Interviewer: The target is a DUF7674 family protein from Rhodocyclales, possibly a single domain of it.

Target sequence: MQTNAEFFRDARSKFPSLTEKADFHHLKYWGETPSEEQDSYSWFESVARALNSEMKREAYVKETRDFFAYVATILGNSSTEVQNCIDVAFVENLFWEVSPTKAGPYWALLPKSLQELYVDFHHRTPL

Starting minibinder: MAELSPEELRTILELVKRFKEFLSSEEPNDEEAMEEHVDALRKYLDPEDLEYLEHAFDRFFAKKDPQKKNYMKEFFLKMLERFERDAERELEQ

Designer: Every structure here is modelled, so each effect on binding is a prediction rather than a measurement.

Interviewer: The first round is Glu51Ala + Gln67Glu. The binder's Glu51 sits near the target's like-charged Glu97, and its Gln67 hydrogen-bonds to target Asn84. What happens?

Designer: The pair is predicted to be neutral and is not kept. Ala51 grazes target Trp96, and Glu67 only brushes Asn84. Relieving a repulsion may offset losing a hydrogen bond, or neither may matter much.

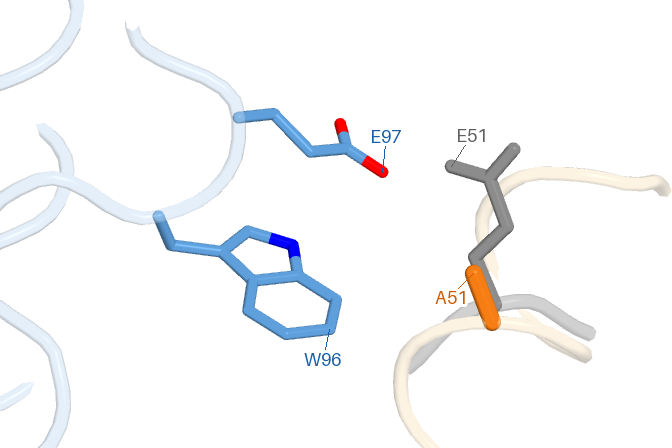
Glu51Ala near target Trp96 and Glu97, with the old side chain gray, the new one orange and target residues blue. Throughout, dashed lines are the polar contacts of just the one model drawn; only those that persist from model to model count as bonds in the text.

Interviewer: What about Met72Phe, in the binder's helix 4? The methionine rests against target Val88.

Designer: The modelled interface deteriorates. Phe72 finds no steady partner, and binder residues 52, 59 and 67 each lose a contact. A rigid ring probably fits this spot less well than flexible methionine.

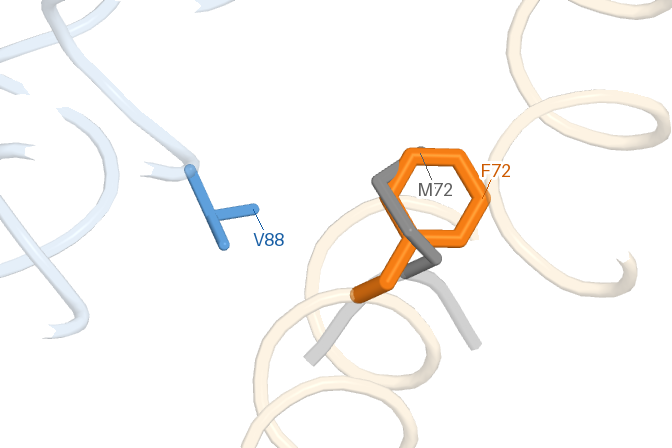
Met72Phe beside target Val88.

Interviewer: Next is Tyr52Trp + Met79Asp. Tyr52, in helix 3, hydrogen-bonds to target Tyr29 and lies against it, Arg49 and Trp96. Met79 grazes target Trp30.

Designer: This is predicted to be strongly deleterious. The binder has no reliable placement, so there are no new contacts to read. Putting a carboxylate beside an aromatic surface could be costly, but this round cannot separate the mutations.

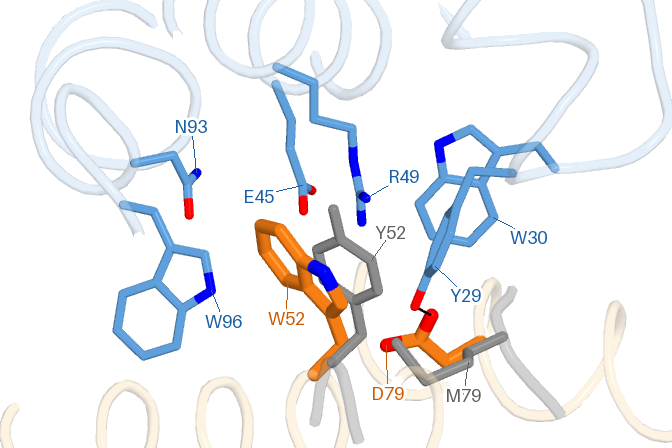
Tyr52Trp + Met79Asp with target Tyr29, Trp30, Glu45, Arg49, Asn93 and Trp96.

Interviewer: And Asn29Asp + Ala62Lys? The binder's Asn29 is in a loop with no lasting target contact, while Ala62 touches target Phe121.

Designer: The modelled interface is about as good as before, so the starting design stays. Asp29 still has no partner. Lys62 keeps the Phe121 contact, and binder Arg59 gains one too, with no evident benefit.

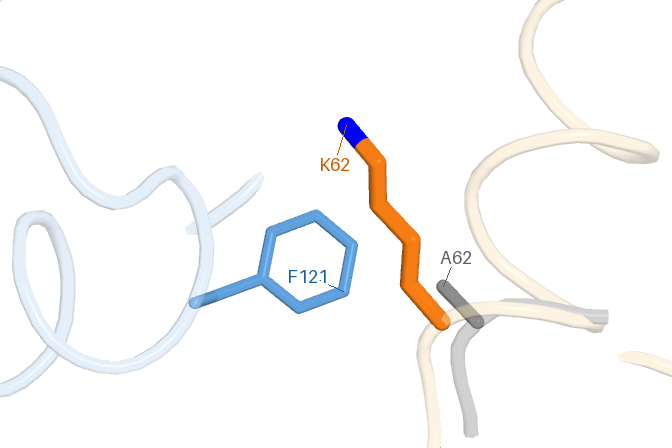
Ala62Lys beside target Phe121.

Interviewer: Now Ala56Arg + Lys63Arg. Ala56 has no steady partner. Lys63, in the loop after helix 3, leans on target Val88 and forms a salt bridge with Glu92.

Designer: The modelled interface improves, and this becomes the current lead. Arg56 pairs with target Glu45, which binder Arg59 gives up, though it also approaches the target's positive Arg49. Arg63 bridges target Asp87 and Glu92 and touches Phe121. Arginine's broad charged tip suits neighbouring carboxylates, but either mutation could account for the gain.

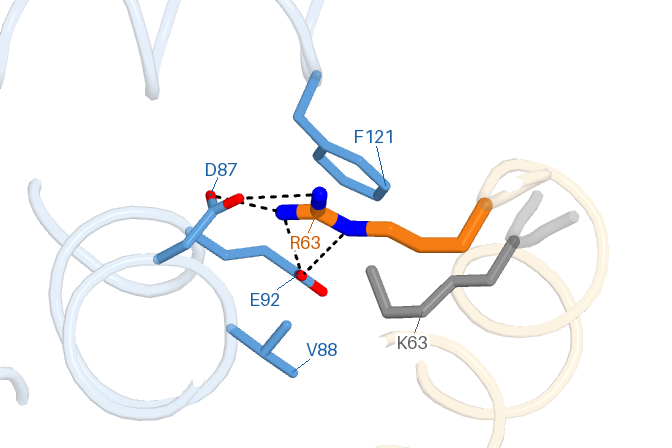
Lys63Arg with target Asp87, Val88, Glu92 and Phe121.

Interviewer: What does Arg63Asp do, replacing the arginine that links target Asp87, Glu92 and Phe121?

Designer: The modelled interface deteriorates sharply, and the binder's position becomes uncertain. Aspartate presumably trades attraction to both target carboxylates for repulsion.

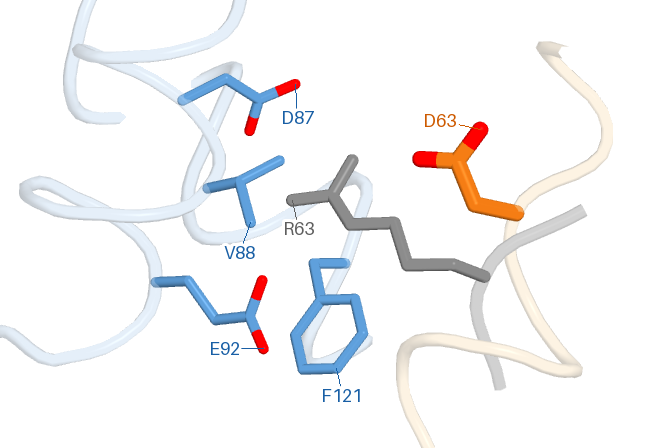
Arg63Asp with target Asp87, Val88, Glu92 and Phe121.

Interviewer: Then Arg82Ala, in helix 4. In the current lead, that arginine lies against target Trp30.

Designer: It is predicted to be deleterious. Ala82 hardly reaches Trp30, and a new contact between binder Glu51 and target Trp96 does not compensate. A long, positive side chain probably covers the indole ring in a way a methyl cannot.

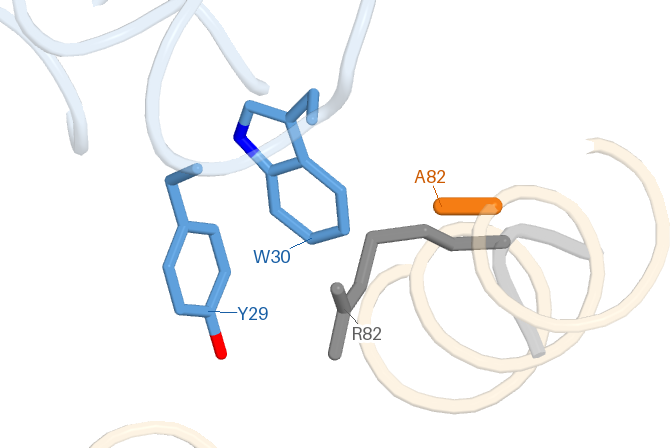
Arg82Ala near target Tyr29 and Trp30.

Interviewer: How about Arg63Asn + Lys68Glu? Arg63 pairs with target Asp87 and Glu92. Lys68 also pairs with Asp87 and touches target Asn84 and Val88.

Designer: The prediction is strongly deleterious, with no dependable binding arrangement. Two positive charges leave an acidic patch and a negative one arrives, a plausible cause, though the blame cannot be divided.

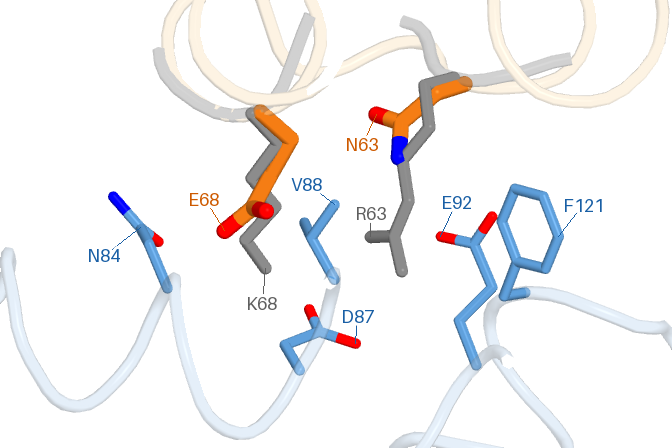
Arg63Asn + Lys68Glu, laid onto the earlier design's pose, with target Asn84, Asp87, Val88, Glu92 and Phe121.

Interviewer: Next comes Tyr52Trp + Ala62Lys. At this point Tyr52 contacts only target Tyr29, and Ala62 touches target Phe121.

Designer: Together they are predicted to be beneficial, and both enter the current lead. Trp52 spreads across target Tyr29, Glu45, Arg49, Asn93 and Trp96. Lys62 keeps Phe121 and reaches target His122, hydrogen-bonding to its backbone, while binder His55 gains a bond to Asn93. The larger ring plausibly fills its site better, but neither mutation is tested alone. Tryptophan is evidently tolerated here, which casts suspicion on Met79Asp in round three.

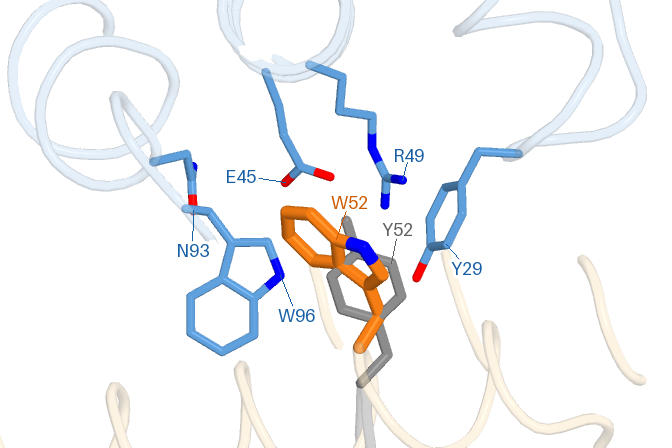
Tyr52Trp with target Tyr29, Glu45, Arg49, Asn93 and Trp96.

Interviewer: What of Lys78Met + Arg82Ile? Lys78 touches target Trp30 and Ser42 and forms a salt bridge with Asp39. Arg82 touches Trp30 and hydrogen-bonds to the backbone of target Tyr29.

Designer: The modelled interface deteriorates badly. Both replacements still touch Trp30, and Met78 retains Ser42, but the salt bridge and hydrogen bond vanish. Binder Arg85 also loses its bond to the Trp30 backbone. This region seems to need polar partners as well as hydrophobic cover.

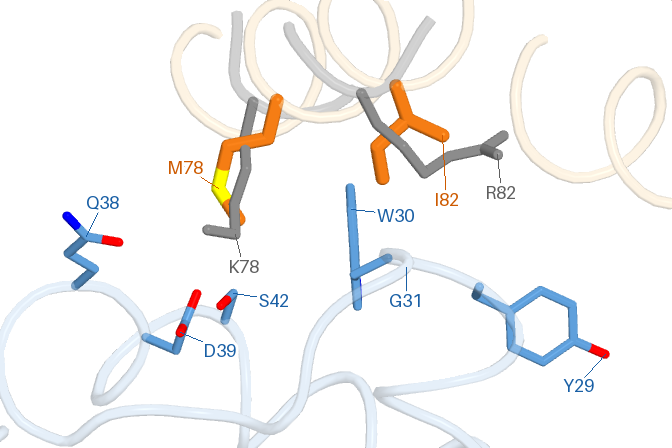
Lys78Met + Arg82Ile with target Tyr29, Trp30, Asp39 and Ser42.

Interviewer: And Arg63Ile, at the position contacting target Asp87, Glu92 and Phe121?

Designer: That is predicted to be strongly deleterious. Ile63 retains Phe121 but neither salt bridge, and binder Lys62 lets go of target His122. Since isoleucine adds no negative charge, losing the arginine's interactions appears costly in itself.

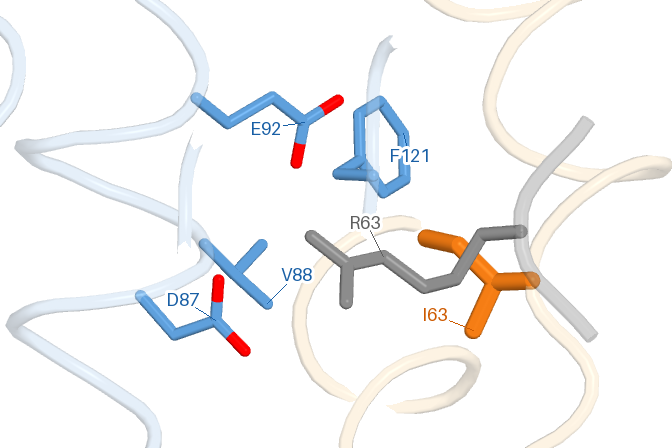
Arg63Ile with target Asp87, Val88, Glu92 and Phe121.

Interviewer: Now Glu74Thr + Lys78Phe. Glu74 has no regular target contact, while Lys78 meets target Trp30, Ser42 and Asp39.

Designer: There is a large deterioration in the modelled interface. Thr74 has no partner either. Phe78 keeps Trp30 and Ser42 but cannot pair with Asp39. Both variants lacking Lys78 fare poorly, suggesting its charge matters, although each carries a second mutation.

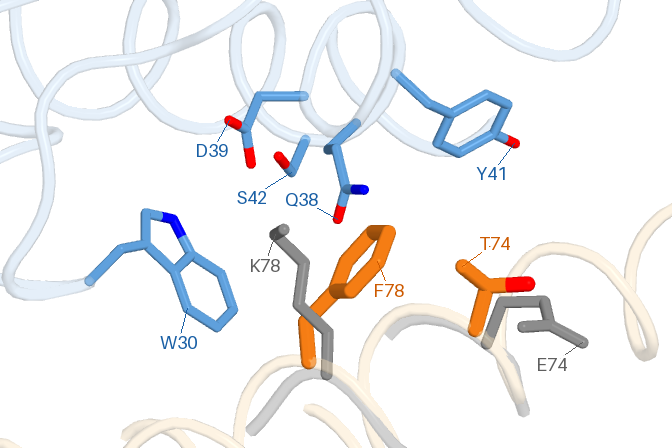
Glu74Thr + Lys78Phe with target Trp30, Asp39, Tyr41 and Ser42.

Interviewer: What happens with Lys68Phe + Met72Tyr? Lys68 touches target Asn84 and Val88 and pairs with Asp87. Met72 now just skims target Val88, Glu92 and Phe121.

Designer: The combination is predicted to be highly deleterious. Phe68 keeps Asn84 and Val88 but loses the salt bridge. Tyr72 settles against Val88 and hydrogen-bonds to Glu92, yet binder Trp52 and Lys62 shed contacts. The missing charge, crowding by the rings, or both could be responsible.

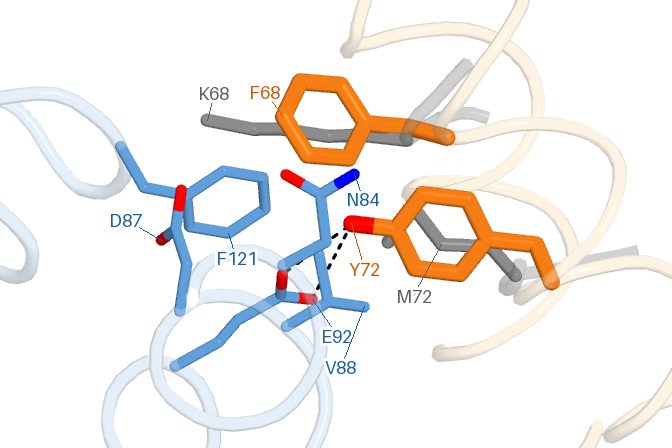
Lys68Phe + Met72Tyr with target Asn84, Asp87, Val88, Glu92 and Phe121.

Interviewer: Then Tyr71Arg + Arg82Ala. Tyr71, in helix 4, touches target Asn84, and Arg82 engages target Trp30 and the Tyr29 backbone.

Designer: The modelled interface deteriorates greatly. Arg71 contacts target Tyr41 instead, while Ala82 loses the hydrogen bond and most of its contact with Trp30. Arg82Ala alone is deleterious in an earlier lead, so the share belonging to Arg71 is unclear.

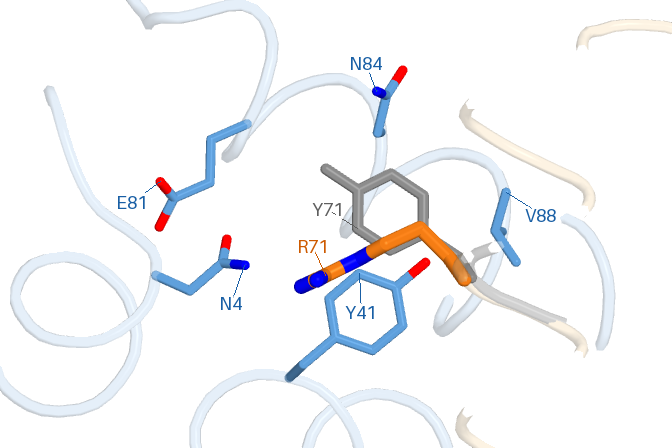
Tyr71Arg with target Tyr41, Glu81, Asn84 and Val88.

Interviewer: Phe75Tyr adds a hydroxyl to a ring surrounded by target Trp30, Tyr41, Ser42, Glu45 and Ala89. How does it fare?

Designer: It is predicted to be deleterious. Tyr75 has the same neighbours, and binder Trp52 loses target Glu45. The contacts explain little, though the hydroxyl may be buried without a hydrogen-bond partner.

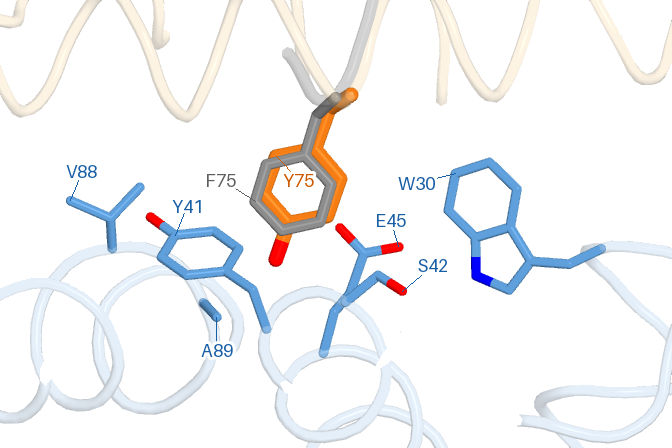
Phe75Tyr with target Trp30, Tyr41, Ser42, Glu45, Val88 and Ala89.

Interviewer: And Gln67Asn + Glu74Met? Gln67 now only brushes target Thr80 and Asn84, and Glu74 has no steady partner.

Designer: The predicted effect is neutral, so the current lead stands. Asn67 grazes Asn84, Met74 reaches target Tyr41, and binder Tyr71 gains contacts while Trp52 and Lys62 lose some. Both mutated positions seem fairly tolerant.

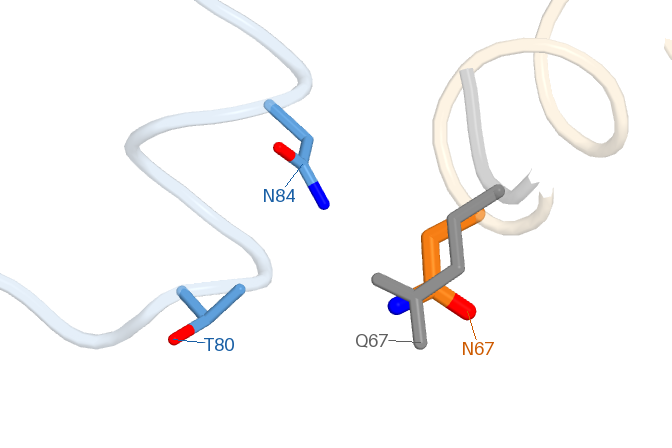
Gln67Asn near target Thr80 and Asn84.

Interviewer: Next is Arg63Asp + Tyr71Gln. Arg63 bridges target Asp87 and Glu92 and touches Phe121, and Tyr71 rests against target Asn84.

Designer: The modelled interface deteriorates severely. Asp63 sits near the like-charged Glu92, while Gln71 touches and hydrogen-bonds to target Tyr41. Given round six, Arg63Asp could explain the whole loss, so this says little about glutamine.

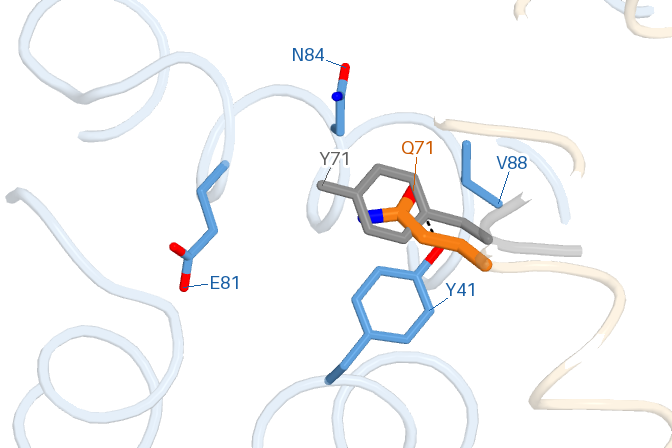
Tyr71Gln with target Tyr41, Glu81, Asn84 and Val88.

Interviewer: What about Tyr71Leu, again replacing the ring beside target Asn84?

Designer: This mutation is predicted to be beneficial and joins the current lead. Leu71 nestles against target Tyr41 and Val88, and binder Glu74 now touches Tyr41 too. A compact hydrophobic side chain probably suits these nonpolar neighbours better. Binder Lys62 loses target His122 despite the gain, so that contact looks dispensable.

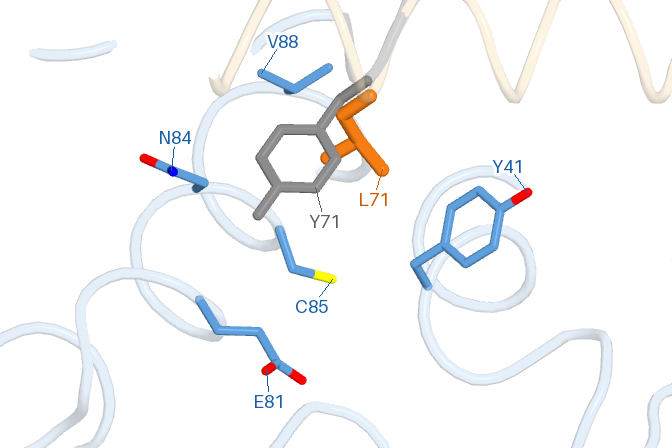
Tyr71Leu with target Tyr41, Glu81, Asn84, Cys85 and Val88.

Interviewer: Now Glu51Ala + Met79Asp. Glu51 remains near the target's negative Glu97, and Met79 lightly touches target Tyr29 and Trp30.

Designer: The modelled interface deteriorates. Ala51 grazes target Trp96. Asp79 hydrogen-bonds to Tyr29 and contacts Trp30, but binder Arg56 loses its hold on both. Glu51Ala is part of a neutral pair in round one, whereas both aspartate variants at 79 do poorly. That suggests, without proving, that a carboxylate is unwelcome among these rings.

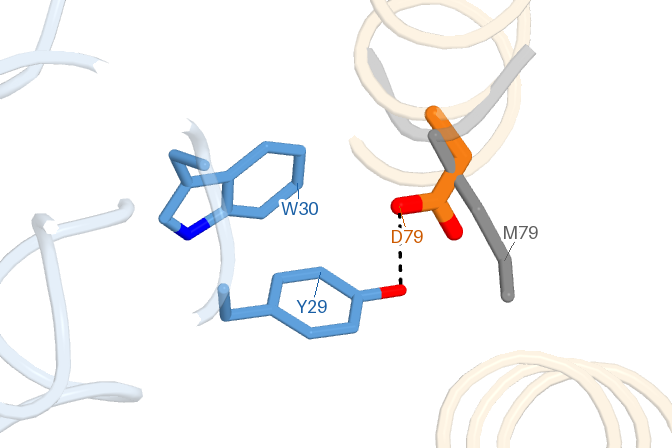
Met79Asp beside target Tyr29 and Trp30.

Interviewer: Which design comes out best overall?

Designer: The one from round eighteen, carrying Tyr52Trp + Ala56Arg + Ala62Lys + Lys63Arg + Tyr71Leu. Its interface is modelled with confidence and is predicted to be far better than the starting one.

Final sequence: MAELSPEELRTILELVKRFKEFLSSEEPNDEEAMEEHVDALRKYLDPEDLEWLEHRFDRFFKRKDPQKKNLMKEFFLKMLERFERDAERELEQ

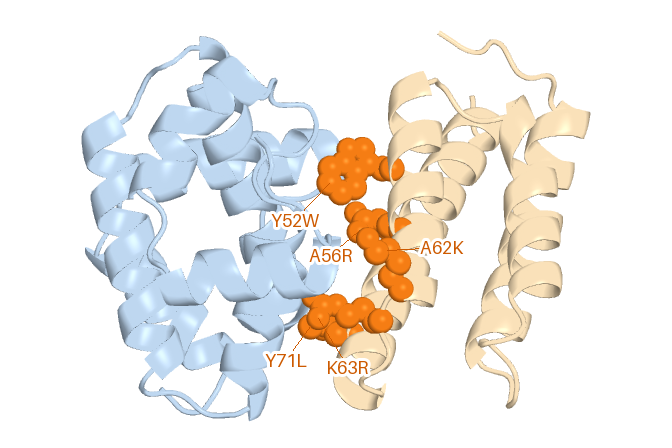
The whole final complex, with the target pale blue, the binder pale orange and side chains that differ from the start as orange spheres.

Interviewer: So what does this target want from a binder?

Designer: The predictions favor positive side chains facing its acidic residues. The clearest case is binder Arg63, spanning target Asp87 and Glu92. Binder Arg56, Arg59, Lys68, Lys78 and Arg85 pair with target Glu45, Glu92, Asp87, Asp39 and Glu32 respectively, though none is tested alone. Binder Arg82 adds a long side chain over target Trp30 and a bond to the Tyr29 backbone.

They also favor well-fitted hydrophobic groups between those charges: tryptophan at binder position 52 against target Tyr29 and Trp96, leucine at 71 against Tyr41 and Val88, and phenylalanine at 75 among Trp30, Tyr41 and Ala89. Binder positions 51, 67 and 74 look more forgiving.

The models argue against acidic or hydrophobic replacements at 63, shortening Arg82, and adding a hydroxyl at 75. Aromatic rings at 72 also fare poorly. With less certainty, because those mutations come in pairs, they favor keeping the lysines at 68 and 78 and avoiding aspartate at 79.